The target is a YqcC-like domain-containing protein from Gammaproteobacteria.

Target sequence: MSHNLHIALAEILMDVEKELRELRLWECDALPEAALLSQQPFAIDTMSFPQWLQFIFLPRMYTLVEQQLPLPGNCGIAPMAEQYFAPLSLNTSPLIDHLQQIDRLLTRS

Starting minibinder sequence: MSKRERIIAKLDPLIAELEGTGSKEPSAIKALANMKEFRALKVRSPEDREKAPMILVKIPPNMGKLMQKEGNKELDEAYSRFFKAT

The predicted pose of the binder on its target:
């Protein structure tokens, strides 16, 4: 049963990566290793929100799925996405929908 | 064309590109193995249809690790086209 939750999450993670690539928010170059060591929420001091999704969030979540490890709770990614993208002229509704699905899957109450 | 046929049409060039790198990274080896396992599934087999999502979800984590270590634009573009098909 937890296996089904991990599969469902992985499919949504793949949709998130797909949207980032389609919106041209996916970068080919790696970030400096120091940027990945941020202690701030969403690594807001060292990278943009799309970079955080690509270089921290997705790798972490993919690892949990691959290794069938417990998933984190209390995830508030969609509100951050809404705030980041609000001033931009991008069609981010599918991306935000996927992040809302992740927030719902990871929230226990 | 079926969704599976569309995916395979993008998977074959991806496999070729990954093999062409000659990479010995564990992530490359695992991703290639998963791609070939997915490629080998039989369309008419109910057991294989159940396996397909379990194999597919193993590919993105290893491709991500590989791209962080050995960034490669041609490989990333082939992967992106495969991803779009899924």
């Amino acid at each position: 049963m937890s296996h089904n939750l991990h599969i469902a999450l992985a499919e949504i993670l793949m949709d998130v990566e797909k949207e980032l690539r389609e919106l041209r928010l996916w970068e080919c170059d790696a970030l400096p290793e120091a940027a990945l060591l941020s202690q701030q929420p969403f690594a807001i001091d060292t990278m943009s929100f799309p970079q955080w999704l690509q270089f921290i969030f997705l790798p972490r979540m993919y690892t949990l799925v691959e290794q069938q490890l417990p998933l984190p709770g209390n995830c508030g990614i969609a509100p951050m996405a809404e705030q980041y993208f609000a001033p931009l002229s991008l069609n981010t509704s599918p991306l935000i929908d996927h992040l809302q699905q992740i927030d719902r899957l990871l929230t226990r109450s | 064309m079926s969704k599976r046929e569309r995916i395979i049409a993008k998977l074959d060039p991806l496999i070729a590109e990954l093999e062409g790198t000659g990479s010995k990274e564990p992530s490359a080896i695992k991703a290639l193995a998963n791609m070939k396992e997915f490629r080998a599934l039989k369309v008419r087999s109910p057991e294989d249809r159940e396996k397909a999502p379990m194999i597919l979800v193993k590919i993105p984590p290893n491709m991500g690790k590989l791209m962080q270590k050995e960034g490669n634009k041609e490989l990333d573009e082939a992967y992106s086209r495969f991803f779009k098909a899924t």

Every structure and every effect on binding here comes from computation, not experiment.

## Variant 1: T86H

We begin at the binder's tail, where T86 only grazes target M14. The short version for T86H: likely worse binding. Histidine settles against M14, and binder F83 picks up target R21, so the contacts don't explain the loss. The starting sequence remains our working design.

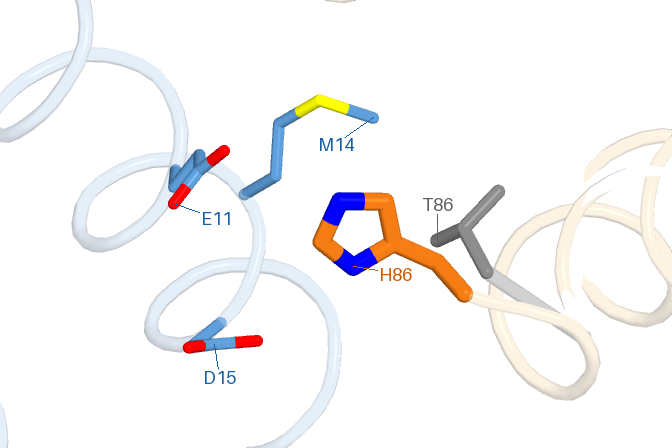
Here is T86H, with the old side chain gray, the new one orange, and target E11, M14 and D15 blue. The close-ups each come from a single predicted structure, whose polar contacts are dashed; the discussion ignores those that don't recur across predictions.

## Variant 2: P61I+G71P

Binder P61, in helix 3, rests against target Y62 and E66, while G71, in a loop, has no lasting contact. In the P61I+G71P variant, the binder's predicted hold on the target is far stronger.

I61 keeps the same partners, and P71 brushes target C28. Binder V57, Q68 and K84 gain contacts with target E66, A30 and R21, respectively. Proline strains a helix but can steady a loop, so either substitution might help, and we can't divide the credit. Both enter the working design.

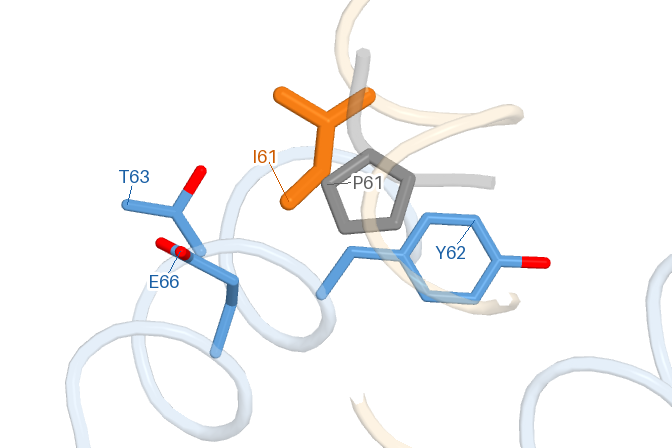
P61I is shown with target Y62, T63 and E66.

## Variant 3: S80Q

On binder helix 4, S80 lies against target R21. Under S80Q, predicted binding is essentially unaffected. Glutamine still meets R21, binder T86 gains a hydrogen bond to target K18, and binder K84 loses touch with R21. These small changes may cancel out. We keep serine.

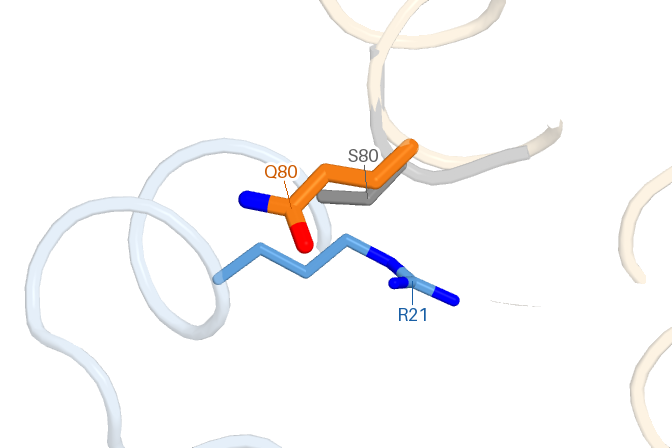
S80Q is shown beside target R21.

## Variant 4: P60A

Back on helix 3, binder P60 touches target Y62. Make the P60A mutant, and modelled binding is enhanced. Alanine touches the same tyrosine, so look to the backbone for a likely reason: alanine restores the amide hydrogen that proline lacks and sits comfortably in a helix. P60A joins the working design.

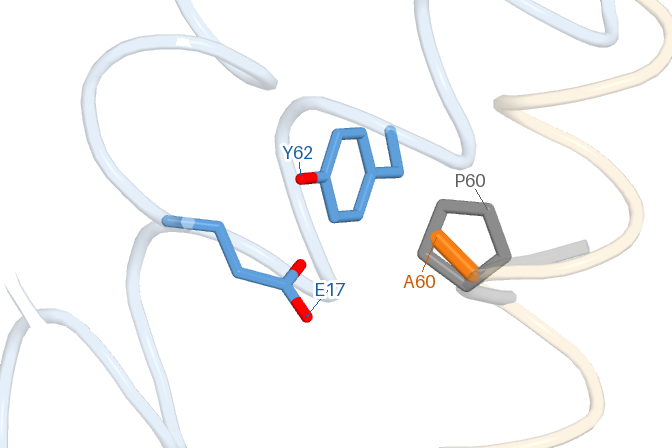
P60A appears with target E17 and Y62.

## Variant 5: D76N

Binder D76, on helix 4, forms a salt bridge with target R21 and leans on target C28. D76N appears inconsequential for predicted binding. Asparagine keeps the C28 contact and hydrogen-bonds to R21, suggesting that a neutral polar partner can stand in for the charge. Aspartate stays.

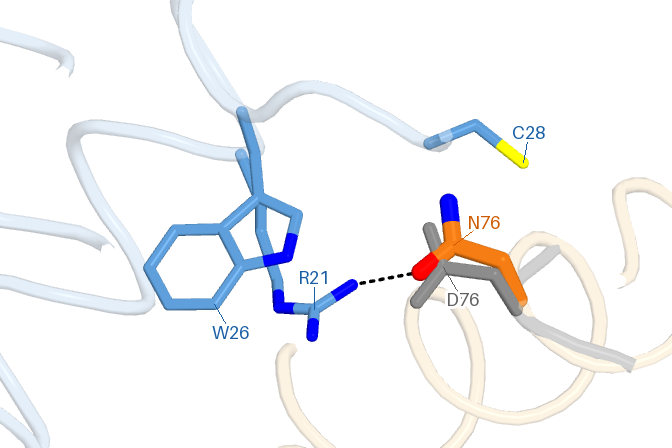
Here is D76N with target R21, W26 and C28.

## Variant 6: Q68R

Q68, on binder helix 3, meets a target loop, touching A30 and hydrogen-bonding to the backbone of L31. The short version for Q68R: likely no change in binding. Arginine only skims target A30, L36, F55 and P59, so the hydrogen bond seems dispensable. We stay with glutamine.

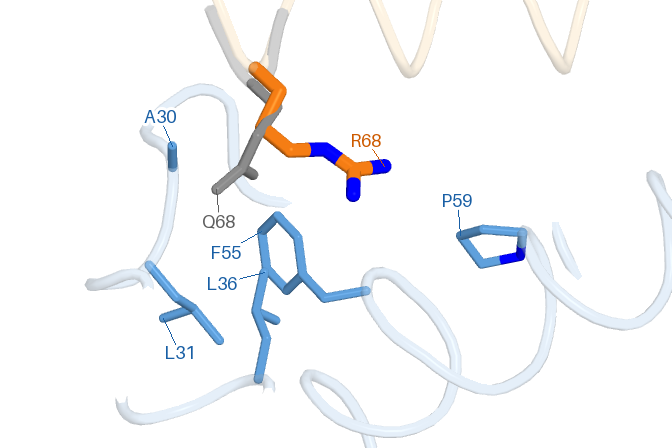
Q68R is drawn with target A30, L31, L36, F55 and P59.

## Variant 7: F83R

Now take binder F83, whose ring extends from helix 4 across target M14, E17 and K18. In the F83R variant, the binder's computed hold is weaker.

Arginine makes a salt bridge with E17 and a hydrogen bond to the M14 backbone, but it also brings positive charge close to target R21. Binder S80 loses R21, and binder K84 loses its salt bridge to target E22. Repulsion and the missing ring probably outweigh the new bonds, and we keep phenylalanine.

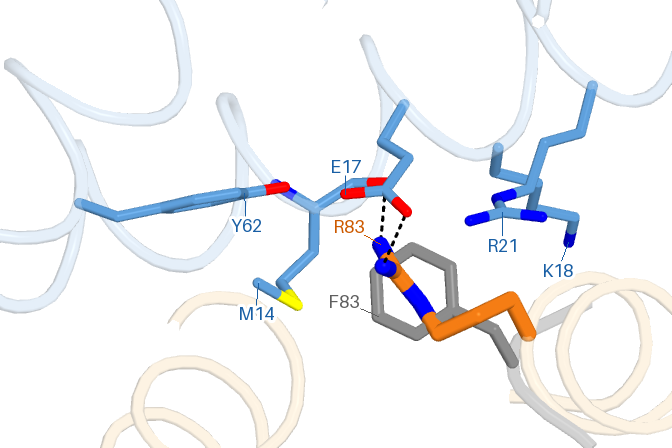
F83R appears among target M14, E17, K18, R21 and Y62.

## Variant 8: K30E+K73P

Binder K30, on helix 2, makes no stable target contact, and K73, on helix 4, touches target C28. Under K30E+K73P, binding is expected to be about the same. E30 stays off the interface and P73 still meets C28, which suggests that this contact doesn't require lysine. Neither substitution is kept.

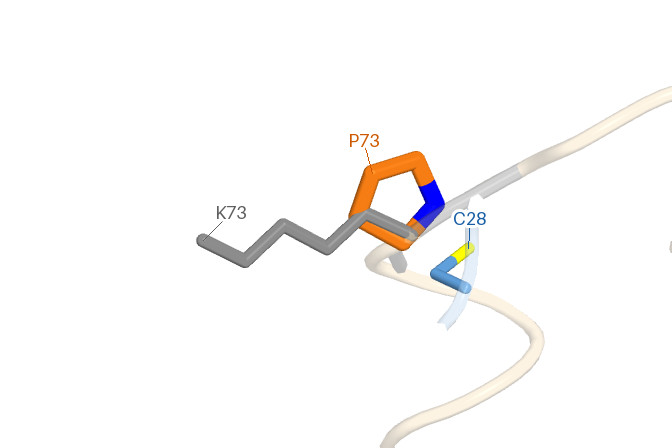
K73P is shown beside target C28.

## Variant 9: A60R+S80D

Here two small binder residues change: A60, against target Y62, and S80, against target R21. In the A60R+S80D mutant, predicted binding is greatly diminished.

Yet both form salt bridges, binder R60 with target E17 and D80 with R21. The new arginine also approaches the like-charged R21, while binder M54 leaves target H6 and I7 for E66. Crowding and repulsion at position 60 are plausible causes, though S80D may contribute. We drop both.

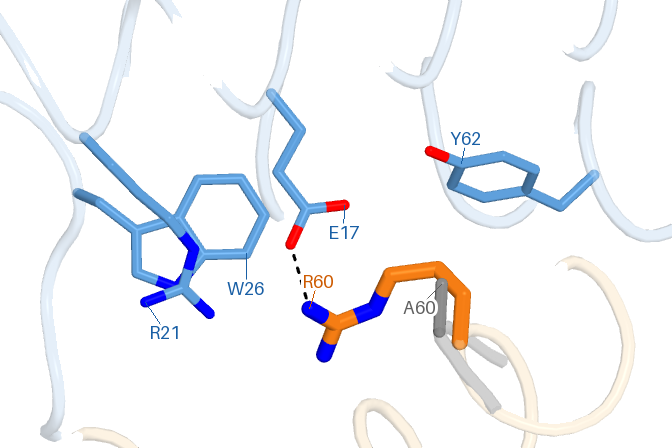
A60R is drawn with target E17, R21, W26 and Y62.

## Variant 10: D76P+Y79Q

Both of these binder helix 4 residues engage target R21, D76 through its salt bridge and Y79 through packing. D76P+Y79Q appears highly detrimental to modelled binding.

The salt bridge gives way to a backbone hydrogen bond, Q79 also bonds to R21, and binder F83 loses target K18. Since D76N is tolerated, lost charge alone is an unlikely explanation. Proline may distort the helix, or the tyrosine ring may be missed. The working design stands.

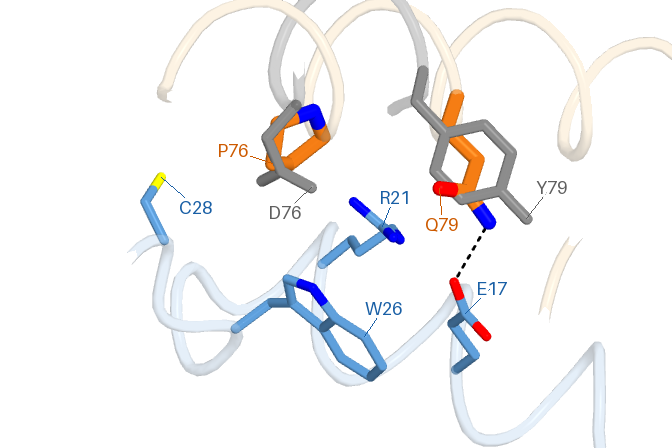
D76P+Y79Q is shown with target E17, R21, W26 and C28.

## Variant 11: I61T+K84L

Binder I61 sits against target Y62 and E66, and K84, on helix 4, pairs with target E22. The short version for I61T+K84L: binding likely changes little.

Threonine makes only glancing contact with those partners, while leucine lies against target K18 and E22 without a salt bridge. Unless the effects offset each other, neither isoleucine's bulk nor lysine's charge seems essential. We carry neither substitution forward.

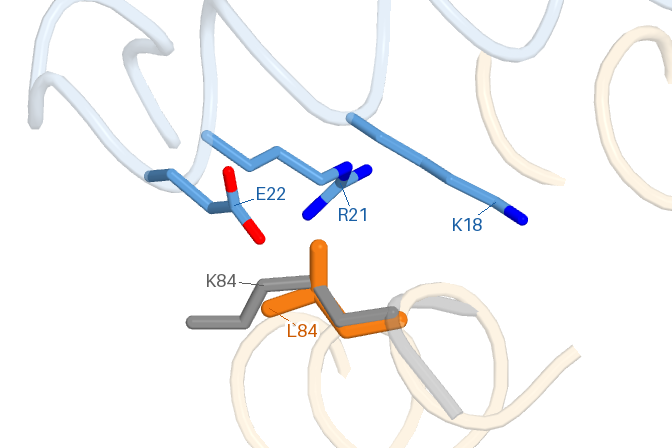
Here is K84L with target K18, R21 and E22.

## Variant 12: D76I+F83Y

Recall that binder D76 pairs with target R21, and F83 covers target M14, E17 and K18. In the D76I+F83Y variant, the predicted hold is far weaker. No reliable bound arrangement emerges, so we have no contacts to interpret. Isoleucine may deprive R21 of a polar partner, or tyrosine's hydroxyl may fit poorly, but these are guesses. Both are set aside.

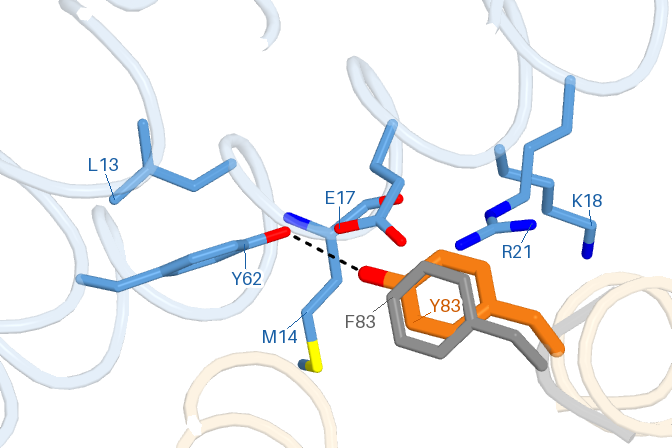
F83Y is drawn with target residues including M14, E17, K18 and R21.

## Variant 13: K84A

This time binder K84, the salt-bridge partner of target E22, changes alone. Under K84A, computed binding is practically unaffected. Alanine has no persistent target contact, so the bridge apparently adds little, as is common where water competes for the charges. Lysine remains.

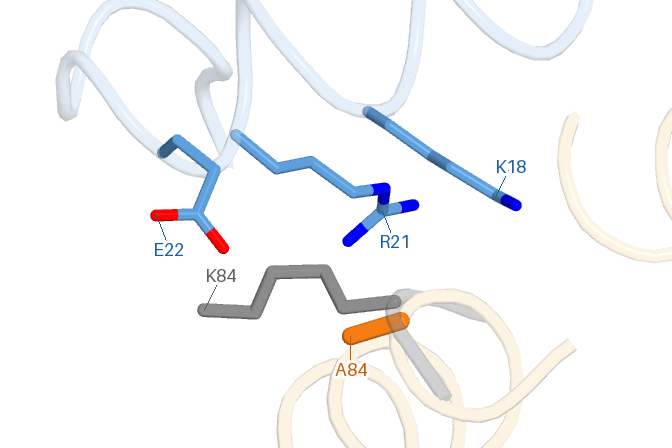
K84A appears with target K18, R21 and E22.

## Variant 14: M54N+D76W

On helix 3, binder M54 nestles against target H6, I7 and V65, while D76 meets target R21 and C28. Make the M54N+D76W mutant, and predicted binding is sharply diminished.

The binder now sits differently, with N54 hydrogen-bonding to the backbone of target P70 and L71, and W76 against target T46, M47 and I56. Losing a nonpolar anchor, adding a bulky ring, or both could disfavor the original fit. We keep neither.

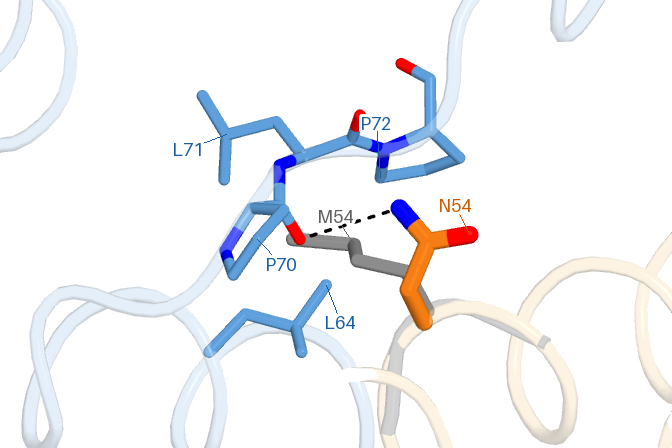
M54N is shown with target L64, P70, L71 and P72, with the old binder laid onto the new pose.

## Variant 15: P53R

Binder P53, on helix 3, touches target E11. P53R appears to make little difference to predicted binding. Arginine reaches target A10, E11 and M14, and binder E50 gains target I7, but binder M54 loses target H6. The trade may simply be even, so replacing a helical proline is no guarantee of a gain. P53 stays.

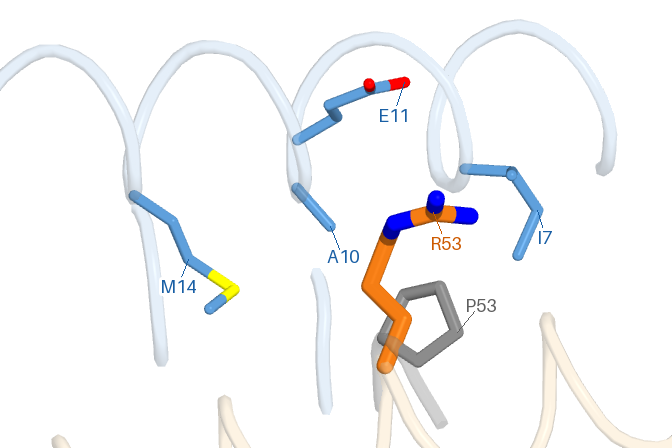
Here is P53R with target I7, A10, E11 and M14.

## Variant 16: V57L+K84D

Binder V57, on helix 3, is surrounded by target A10, M14, Y62, V65 and E66, and K84 pairs with target E22. The short version for V57L+K84D: likely worse binding.

Leucine loses A10 and M14, binder M54 loses V65, and D84 scarcely reaches target K18. Because position 84 tolerates alanine, leucine's shape is a reasonable suspect, although an aspartate near E22 could also cost something. Neither is retained.

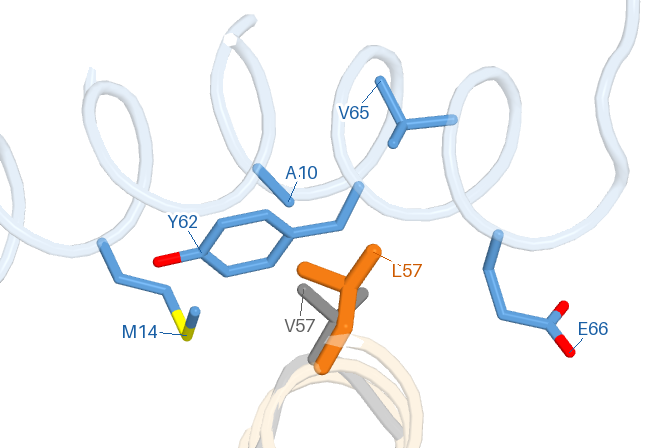
V57L is drawn among target A10, M14, Y62, V65 and E66.

## Variant 17: A60E+F83Q

Binder A60 touches target Y62, and F83 spans target M14, E17 and K18. In the A60E+F83Q variant, the modelled hold is much weaker.

The binder shifts. Its E60 meets target I56 and forms a salt bridge with the target's own R60, while Q83 hardly touches either. Binder M54 loses target H6, I7 and V65. Putting polar groups at both nonpolar positions probably undermines the original fit, and we discard the pair.

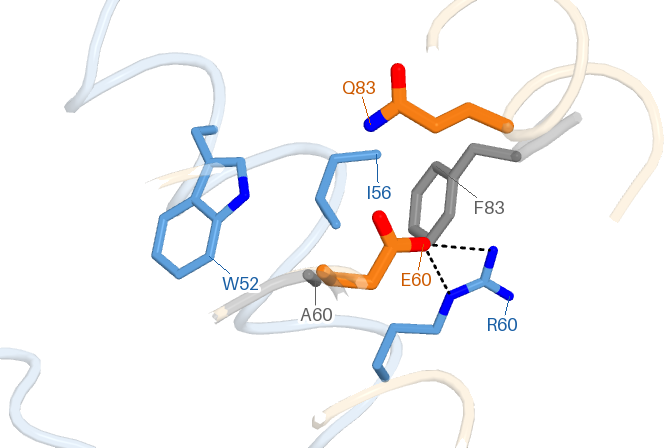
A60E+F83Q is shown with target W52, I56 and R60, with the old binder laid onto the new pose.

## What this target wants

The best design overall carries P60A+P61I+G71P, and it is predicted to bind far better than the start.

Final sequence: MSKRERIIAKLDPLIAELEGTGSKEPSAIKALANMKEFRALKVRSPEDREKAPMILVKIAINMGKLMQKEPNKELDEAYSRFFKAT

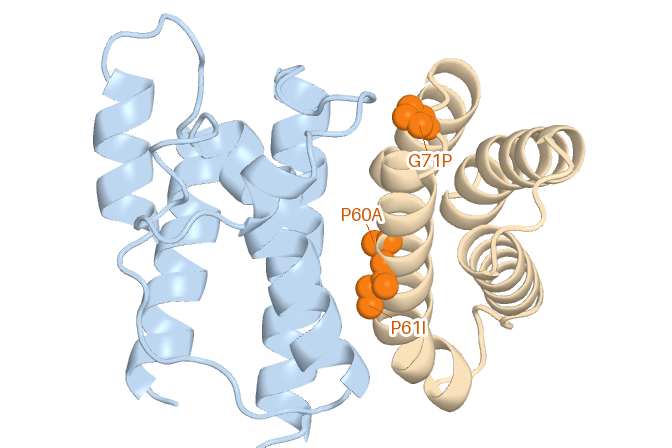
The whole final complex has the target in pale blue, the binder in pale orange, and side chains that differ from the start as orange spheres.

So what do the predictions favor? Binder helices 3 and 4 carry the interface. On helix 3, the preference is for nonpolar side chains: methionine at 54 against target H6, I7 and V65, valine at 57 among target A10, M14 and Y62, and a small alanine at 60. Isoleucine at 61 and a loop proline at 71 are favored as a pair, though threonine at 61 also seems tolerable.

On helix 4, the predictions favor phenylalanine at 83 over target M14, E17 and K18. For target R21, they favor a compact polar partner at 76, aspartate or asparagine, with binder Y79 alongside. Binder positions 53, 68, 73 and 84 allow some latitude, and 80 accepts glutamine.

They argue against arginine at 83 and histidine at 86. Long charged residues at 60, proline or large hydrophobic residues at 76, asparagine at 54 and leucine at 57 also look risky, though we see those only in paired substitutions. Across these variants, preserving the nonpolar fit seems to do more for predicted binding than adding salt bridges.